User: Human interleukin-3 ends in a phenylalanine, and my 83-residue minibinder is modelled against a site that includes it.

Target: SYVNCSNMIDEIITHLKQPPLPLLDFNNLNGEDQDILMENNLRRPNLEAFNRAVKSLQNASAIESILKNLLPCLPLATAAPTRHPIHIKDGDWNEFRRKLTFYLKTLENAQAQQTTLSLAIF

Starting binder: SELEKEIEKLKAKYAKETKEDMKAAKEYKKEIKKLKKEKNPDKDKINNLRQKVVFGPMPAPEKKKLLKKIYELKEELEELKAQ

Here is the predicted structure of the unmutated complex.
């Protein structure tokens, strides 16, 4: 459900802020990575990439357990992916959390837009 | 019917509060596509628009709570219909 998915996203983001950064710096994401993380048809391949990457991180078991349950929260793909999913360097916590935070925020936006369509029809 | 009326009231409130943000996000996405097709795309402008698309239309915490309430009531309605 939307509530369950929203709560899981909030919980993951809470863990991604440890240790605190003064600001999440999305200017360190190049434009190609931003496009990949926003792409609807890459939502599932990107989630699989995050699930693989989380296994190489220390102290990330809480994130790993929630991340495994996010698959039903993804919007349906409309076409097969035509480009590579996101790349995440093994063991790089800051790269992982920067990319995952951006991905989750784009997912929240997709859910909000889908809710607006449902309100018009509903 | 009382639950349905409350859902419709909250949906109307949410739609009103988010209308301009969603319209702006669509315009930002359109501008990004236009800029990417230029011979020398302005990367800084594209990045600023992307950040507005990703972070700008997000509901404030109050709007997020409103969405959660709408879905909670919708689930309650579906349970009542299944009785």
């Amino acid at each position: 459900s939307y509530v369950n998915c929203s709560n899981m996203i909030d919980e993951i983001i809470t863990h991604l802020k440890q240790p605190p950064l003064p600001l999440l710096d999305f200017n360190n994401l190049n434009g190609e990575d931003q496009d990949i993380l926003m792409e609807n048809n890459l939502r599932r391949p990107n989630l699989e990439a995050f699930n693989r990457a989380v296994k190489s991180l220390q102290n990330a078991s809480a994130i790993e357990s929630i991340l495994k349950n996010l698959l039903p929260c993804l919007p349906l793909a409309t076409a097969a992916p035509t480009r590579h999913p996101i790349h995440i360097k093994d063991g790089d916590w800051n790269e992982f959390r920067r990319k995952l935070t951006f991905y989750l925020k784009t997912l929240e936006n997709a859910q909000a837009q889908q809710t607006t369509l449902s309100l018009a029809i509903f | 019917s009382e639950l349905e009326k409350e859902i419709e009231k909250l949906k109307a409130k949410y739609a009103k509060e988010t209308k301009e943000d969603m319209k702006a996000a669509k315009e930002y996405k359109k501008e990004i596509k236009k800029l990417k097709k230029e011979k020398n795309p302005d990367k800084d402008k594209i990045n600023n628009l992307r950040q507005k698309v990703v972070f700008g239309p997000m509901p404030a915490p109050e709007k997020k709570k409103l969405l959660k309430k709408i879905y909670e009531l919708k689930e309650e309605l579906e349970e009542l219909k299944a009785q």

How do they meet?

Reply: That residue, target F122, lies against binder I7, K11 and K74. The binder's second helix sets V54 and F55 against target F102, while its third brings lysines to target D10. All structures and binding effects here are computed estimates, untested by experiment.

User: I'm tempted to drop E8->M. Would I miss a better binder?

Reply: No, predicted binding is about the same. Binder E8, in helix 1, only grazes target F122, and methionine finds no lasting contact.

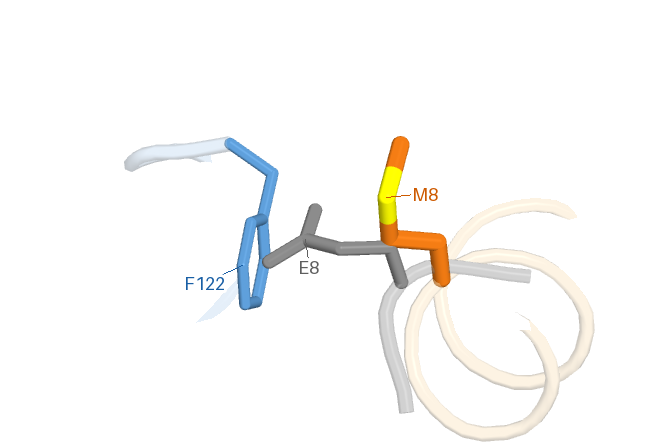
E8->M near target F122, with the old side chain gray, the new one orange and the target blue. Only one of the repeated predictions is pictured each time, with dashes for its possible hydrogen bonds; the discussion ignores those that don't recur across predictions.

User: Is M22->L + E75->W likely to make the binder stickier?

Reply: No, likely unchanged. Leucine in helix 1 rests against target Q113 and T116, which methionine only brushes. Tryptophan in helix 3 loses glutamate's faint touch on target S1.

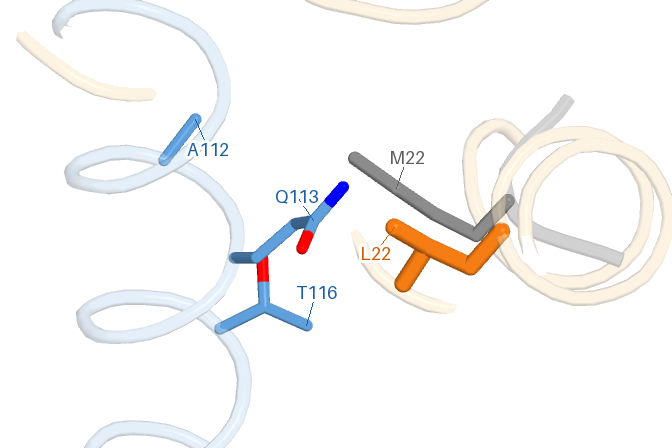
M22->L with target A112, Q113 and T116.

User: Say we engineered in K11->W + N47->L. Gain, loss or no real change?

Reply: No real change is predicted. Tryptophan in helix 1 keeps target L119 and adds T115, but gives up lysine's packing and hydrogen bond with F122. Leucine in helix 2, like asparagine, only skims the target.

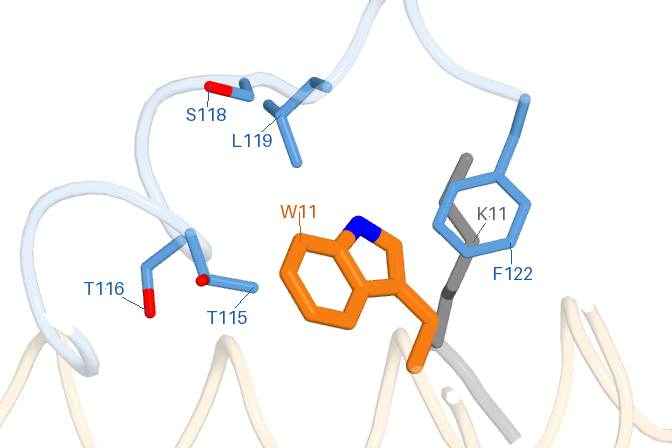
K11->W with target T115, L119 and F122.

User: What happens when the binder carries M22->G + K64->T?

Reply: Binding probably deteriorates, and the mutant cannot be placed reliably. Threonine cannot form K64's salt bridges from helix 3 to target D10 and E108, and glycine may loosen helix 1. Either could be responsible.

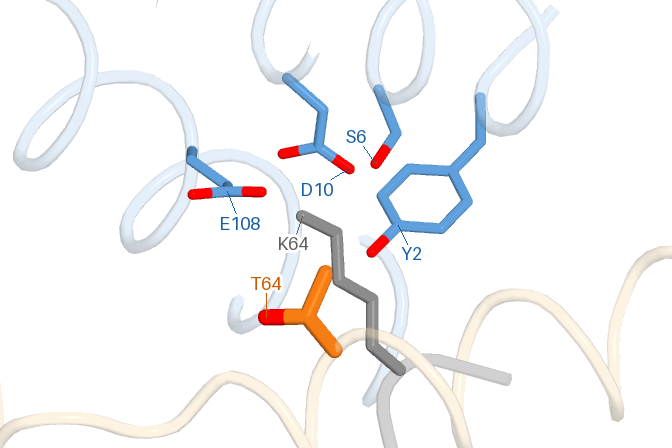
K64->T with target Y2, S6, D10 and E108.

User: Does L67->M + Y71->F improve binding?

Reply: No, it's predicted to be roughly neutral. Both conservative substitutions in helix 3 keep their packing against target Y2 and T115, and methionine also reaches L119.

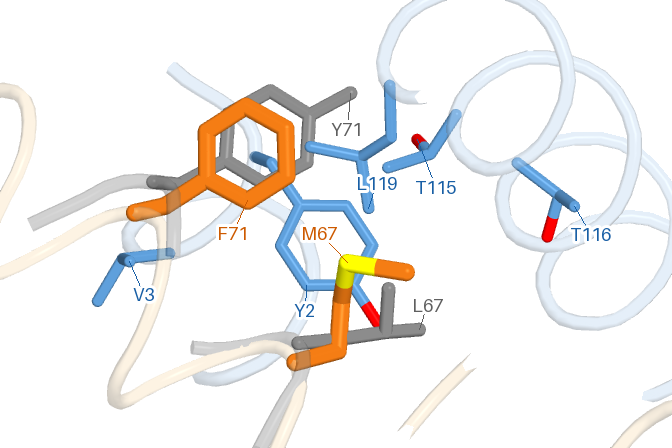
L67->M + Y71->F with target Y2, T115 and L119.

User: Would skipping P57->H mean missing a better binder?

Reply: Yes, keep it; it's predicted to bind better. This loop proline has no stable partner, and histidine just brushes target N109. Binder T18 gains a hydrogen bond to target T116, while binder K68 loses its salt bridge to target D10. Replacing a rigid proline may let the helices resettle. This mutant becomes the working design.

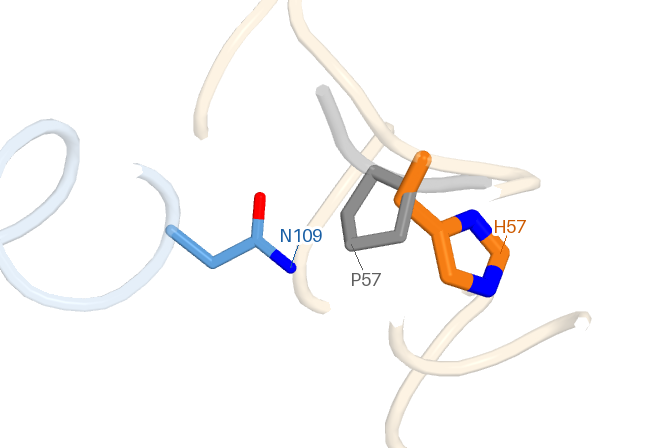
P57->H with target N109.

User: Is F55->K likely to make that design stickier?

Reply: No, likely unchanged. The ring's packing against target F26, F102 and K105 disappears, but the binder shifts and its H57 meets target M38 and T106, which may compensate. F55 stays.

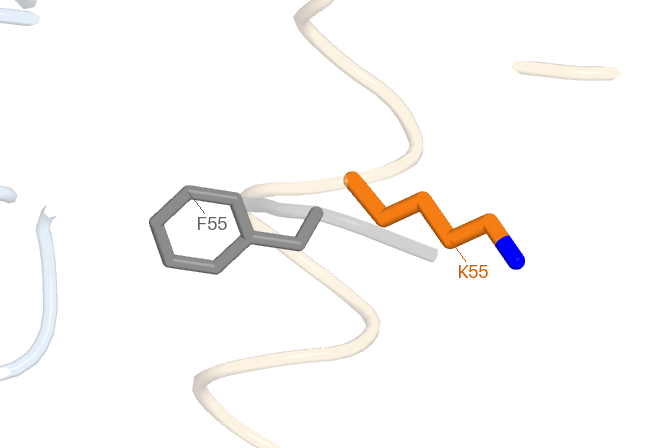
F55->K, with the old binder laid onto the new pose.

User: Suppose we add M22->S + K74->W. Gain, loss or neither?

Reply: A predicted loss, with no dependable pose. In the working design, M22 lies against target Q113 and K74, in helix 3, against target F122. Serine may be too short or tryptophan too bulky; the pair cannot tell us which.

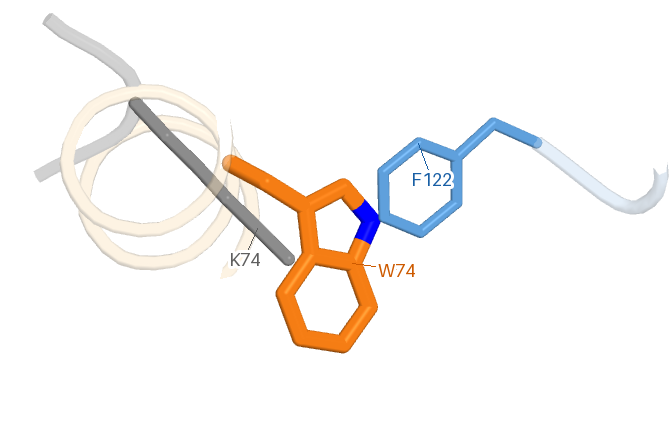
K74->W with target F122.

User: What happens to binding with N47->Y?

Reply: It probably deteriorates, and the binder's placement becomes uncertain. Asparagine only grazes target G31 and Q34. Since leucine is tolerated here, a large, rigid ring may lack room.

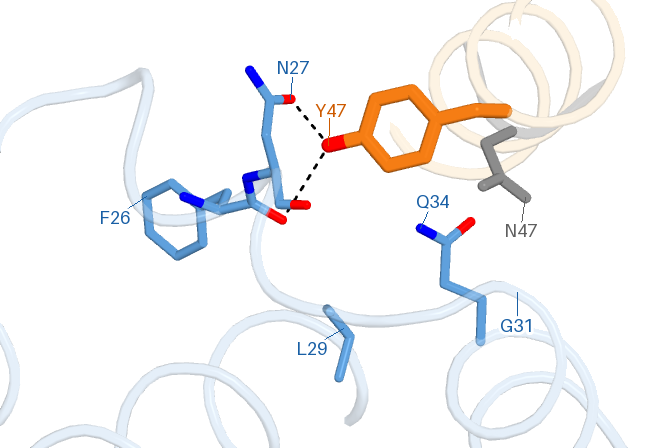
N47->Y with target N27, G31 and Q34.

User: Does E27->K improve binding?

Reply: No, it's modelled as roughly neutral. Neither charge at this helix 1 position engages the target steadily.

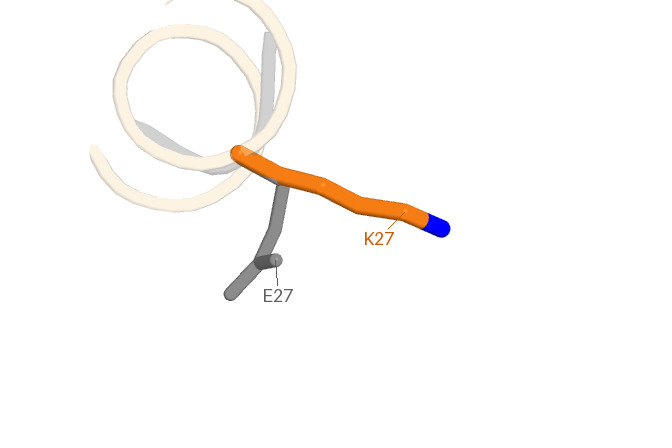
E27->K on the binder.

User: I'd like to leave out F55->Y. Would I be losing a better binder?

Reply: No, drop it; predicted binding declines, with no trustworthy pose. The added hydroxyl may sit badly against target F26 and F102. Lysine avoids that patch at no apparent cost, so a poor fit may be worse than vacating it.

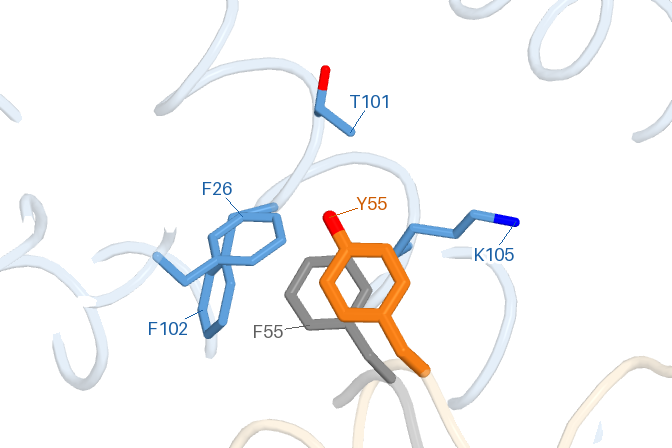
F55->Y with target F26, F102 and K105.

User: Is K63->F likely to make the binder stickier?

Reply: Yes, likely stickier, and it joins the working design. Neither side chain at this helix 3 position holds a target contact, so direct packing doesn't explain it. Elsewhere, binder Y14 replaces T18 in hydrogen bonding to target T116, and binder K29 bonds to target Q113.

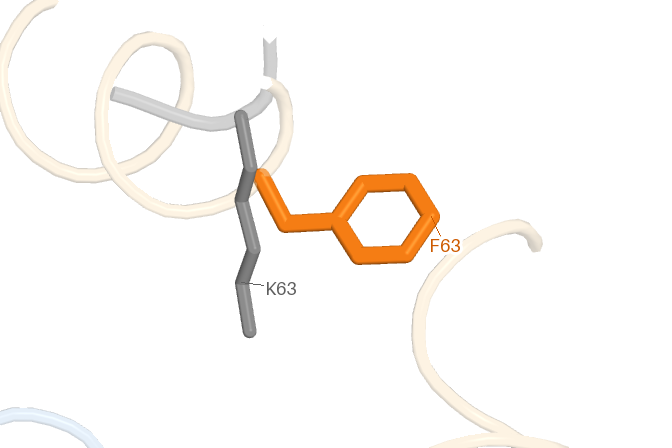
K63->F on the binder.

User: Say we introduced M58->H + E79->K. Gain, loss or no real change?

Reply: A predicted gain, so both are carried forward. Loop residue 58 trades a backbone hydrogen bond to target N109 for light touches on N109 and Q113. Position 79, in helix 3, has no steady partner either way. These contacts leave the gain unexplained.

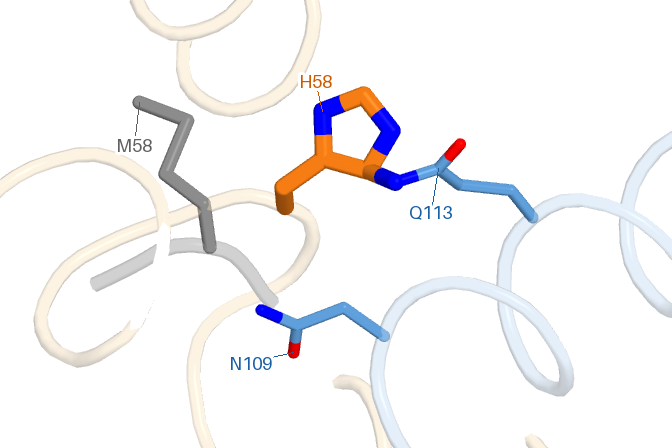
M58->H with target N109 and Q113.

User: What happens when it also carries E17->M + E27->A?

Reply: Binding probably improves, and both enter the working design. Neither helix 1 position engages the target, before or after, but the pose shifts. Binder K11 and Y14 gain hydrogen bonds to the target backbone at L119 and A112, while other bonds are lost. The effect seems indirect, perhaps through charge or helix stability.

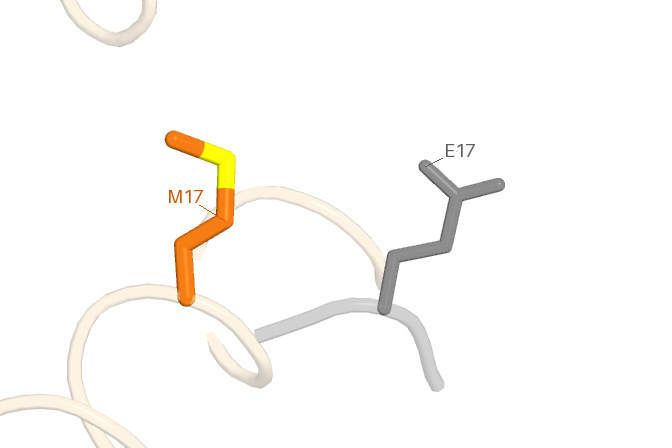
E17->M, with the old binder laid onto the new pose.

User: Does K64->Y improve binding?

Reply: No, it makes predicted binding far worse. Lysine lies along target Y2, V3 and S6, hydrogen bonds to S6 and N7, and forms a salt bridge with D10. Tyrosine keeps only V3, suggesting that this spot needs a flexible chain with a positive tip.

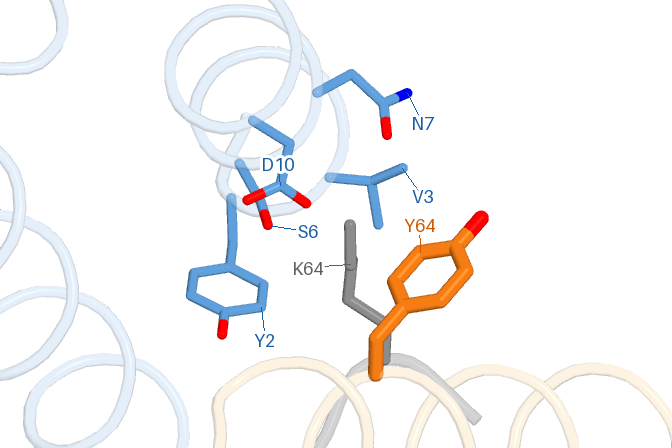
K64->Y with target Y2, V3, S6, N7 and D10.

User: If I cut N47->D from the panel, do I miss a better binder?

Reply: No, it's expected to bind about the same. Aspartate is close to asparagine in size and likewise just skims target G31 and Q34.

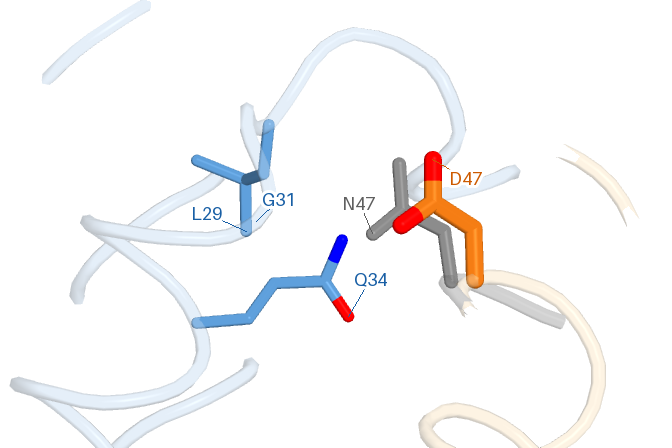
N47->D with target L29, G31 and Q34.

User: Is R50->Q likely to make it stickier?

Reply: No, likely far less sticky, and no convincing pose emerges. Arginine in helix 2 lies over target G31 and Q34 and pairs with D35. Shorter, neutral glutamine cannot make that salt bridge, a plausible cause.

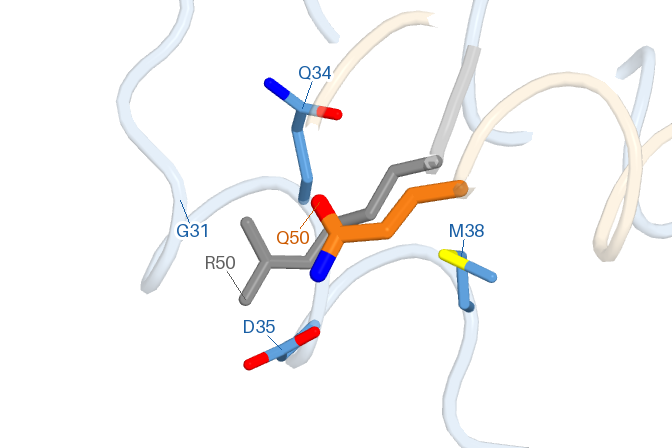
R50->Q laid onto the earlier pose, with target G31, Q34, D35 and M38.

User: Say we put in K74->E. Gain, loss or neither?

Reply: A large predicted loss. Lysine's packing against target F122 goes, as do the bonds from binder K11 and Y14 to the target backbone. Glutamate may be repelled by the target's terminal carboxylate.

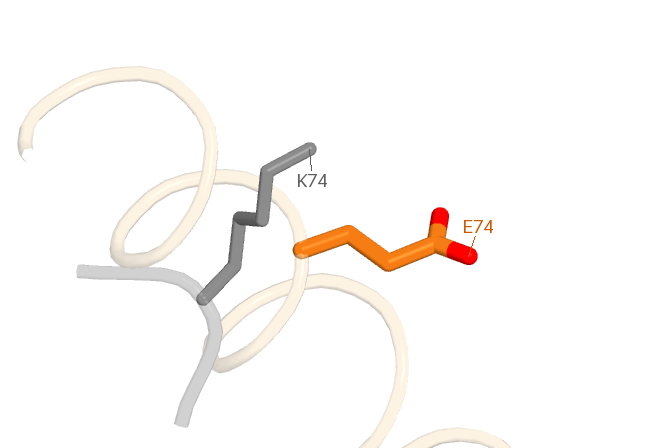
K74->E, with the old binder laid onto the new pose.

User: What happens to binding with Q51->T + V54->N?

Reply: It probably deteriorates sharply, leaving no reliable pose. In helix 2, Q51 hydrogen bonds to target N27 and the F26 backbone, while binder V54 nestles among target M38, F102, K105 and T106. Threonine may not reach, and asparagine may be too polar for that patch; their effects aren't separated.

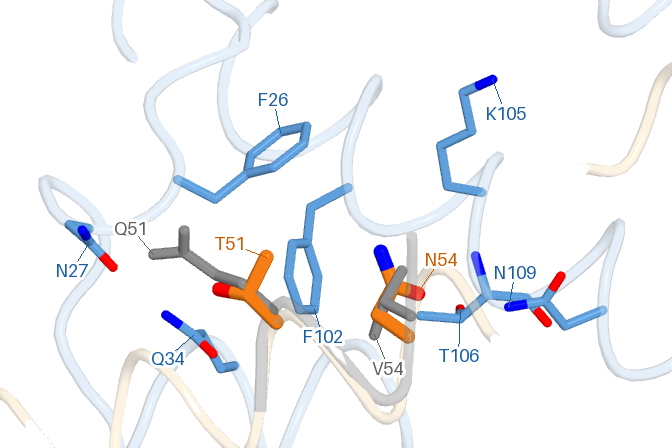
Q51->T + V54->N with target F26, N27, F102, K105 and T106.

User: Which design comes out best overall?

Reply: The one carrying E17->M + E27->A + P57->H + M58->H + K63->F + E79->K. It is predicted to bind far better than the start, with a confidently modelled interface in which binder H57 now hydrogen bonds to target N109 and binder F63 rests on target Y2 and A112.

Its sequence: SELEKEIEKLKAKYAKMTKEDMKAAKAYKKEIKKLKKEKNPDKDKINNLRQKVVFGHHPAPEFKKLLKKIYELKEELEKLKAQ

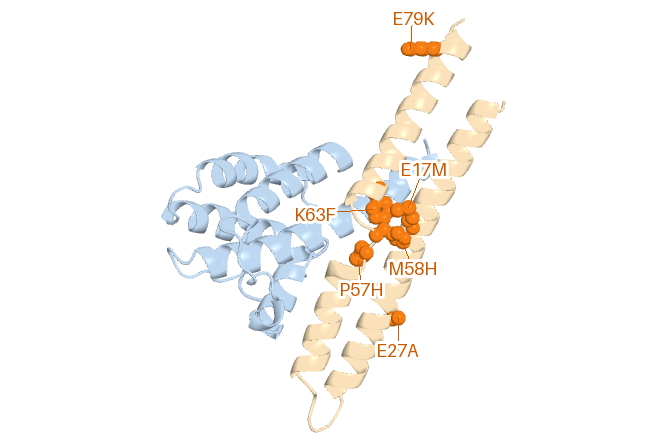
The final complex, with the target pale blue, the binder pale orange and side chains that differ from the start as orange spheres.

User: So what does this target want from a binder?

Reply: The predictions favor long, positive side chains at binder positions 50 and 64, facing target D35 and D10, and lysine at 74 against target F122. They favor keeping hydrophobic V54 on the target's M38 and F102 patch together with hydrogen-bonding Q51. Binder K11, Y14, L67 and I70 supply packing around target L119.

The predicted gains come from the loop at binder 57 and 58 and from positions that initially make little contact. In the binder, avoid tyrosine at 47, 55 or 64, glutamine at 50 and glutamate at 74. Be wary of shrinking 22 or making 54 polar, though that evidence comes only from paired substitutions.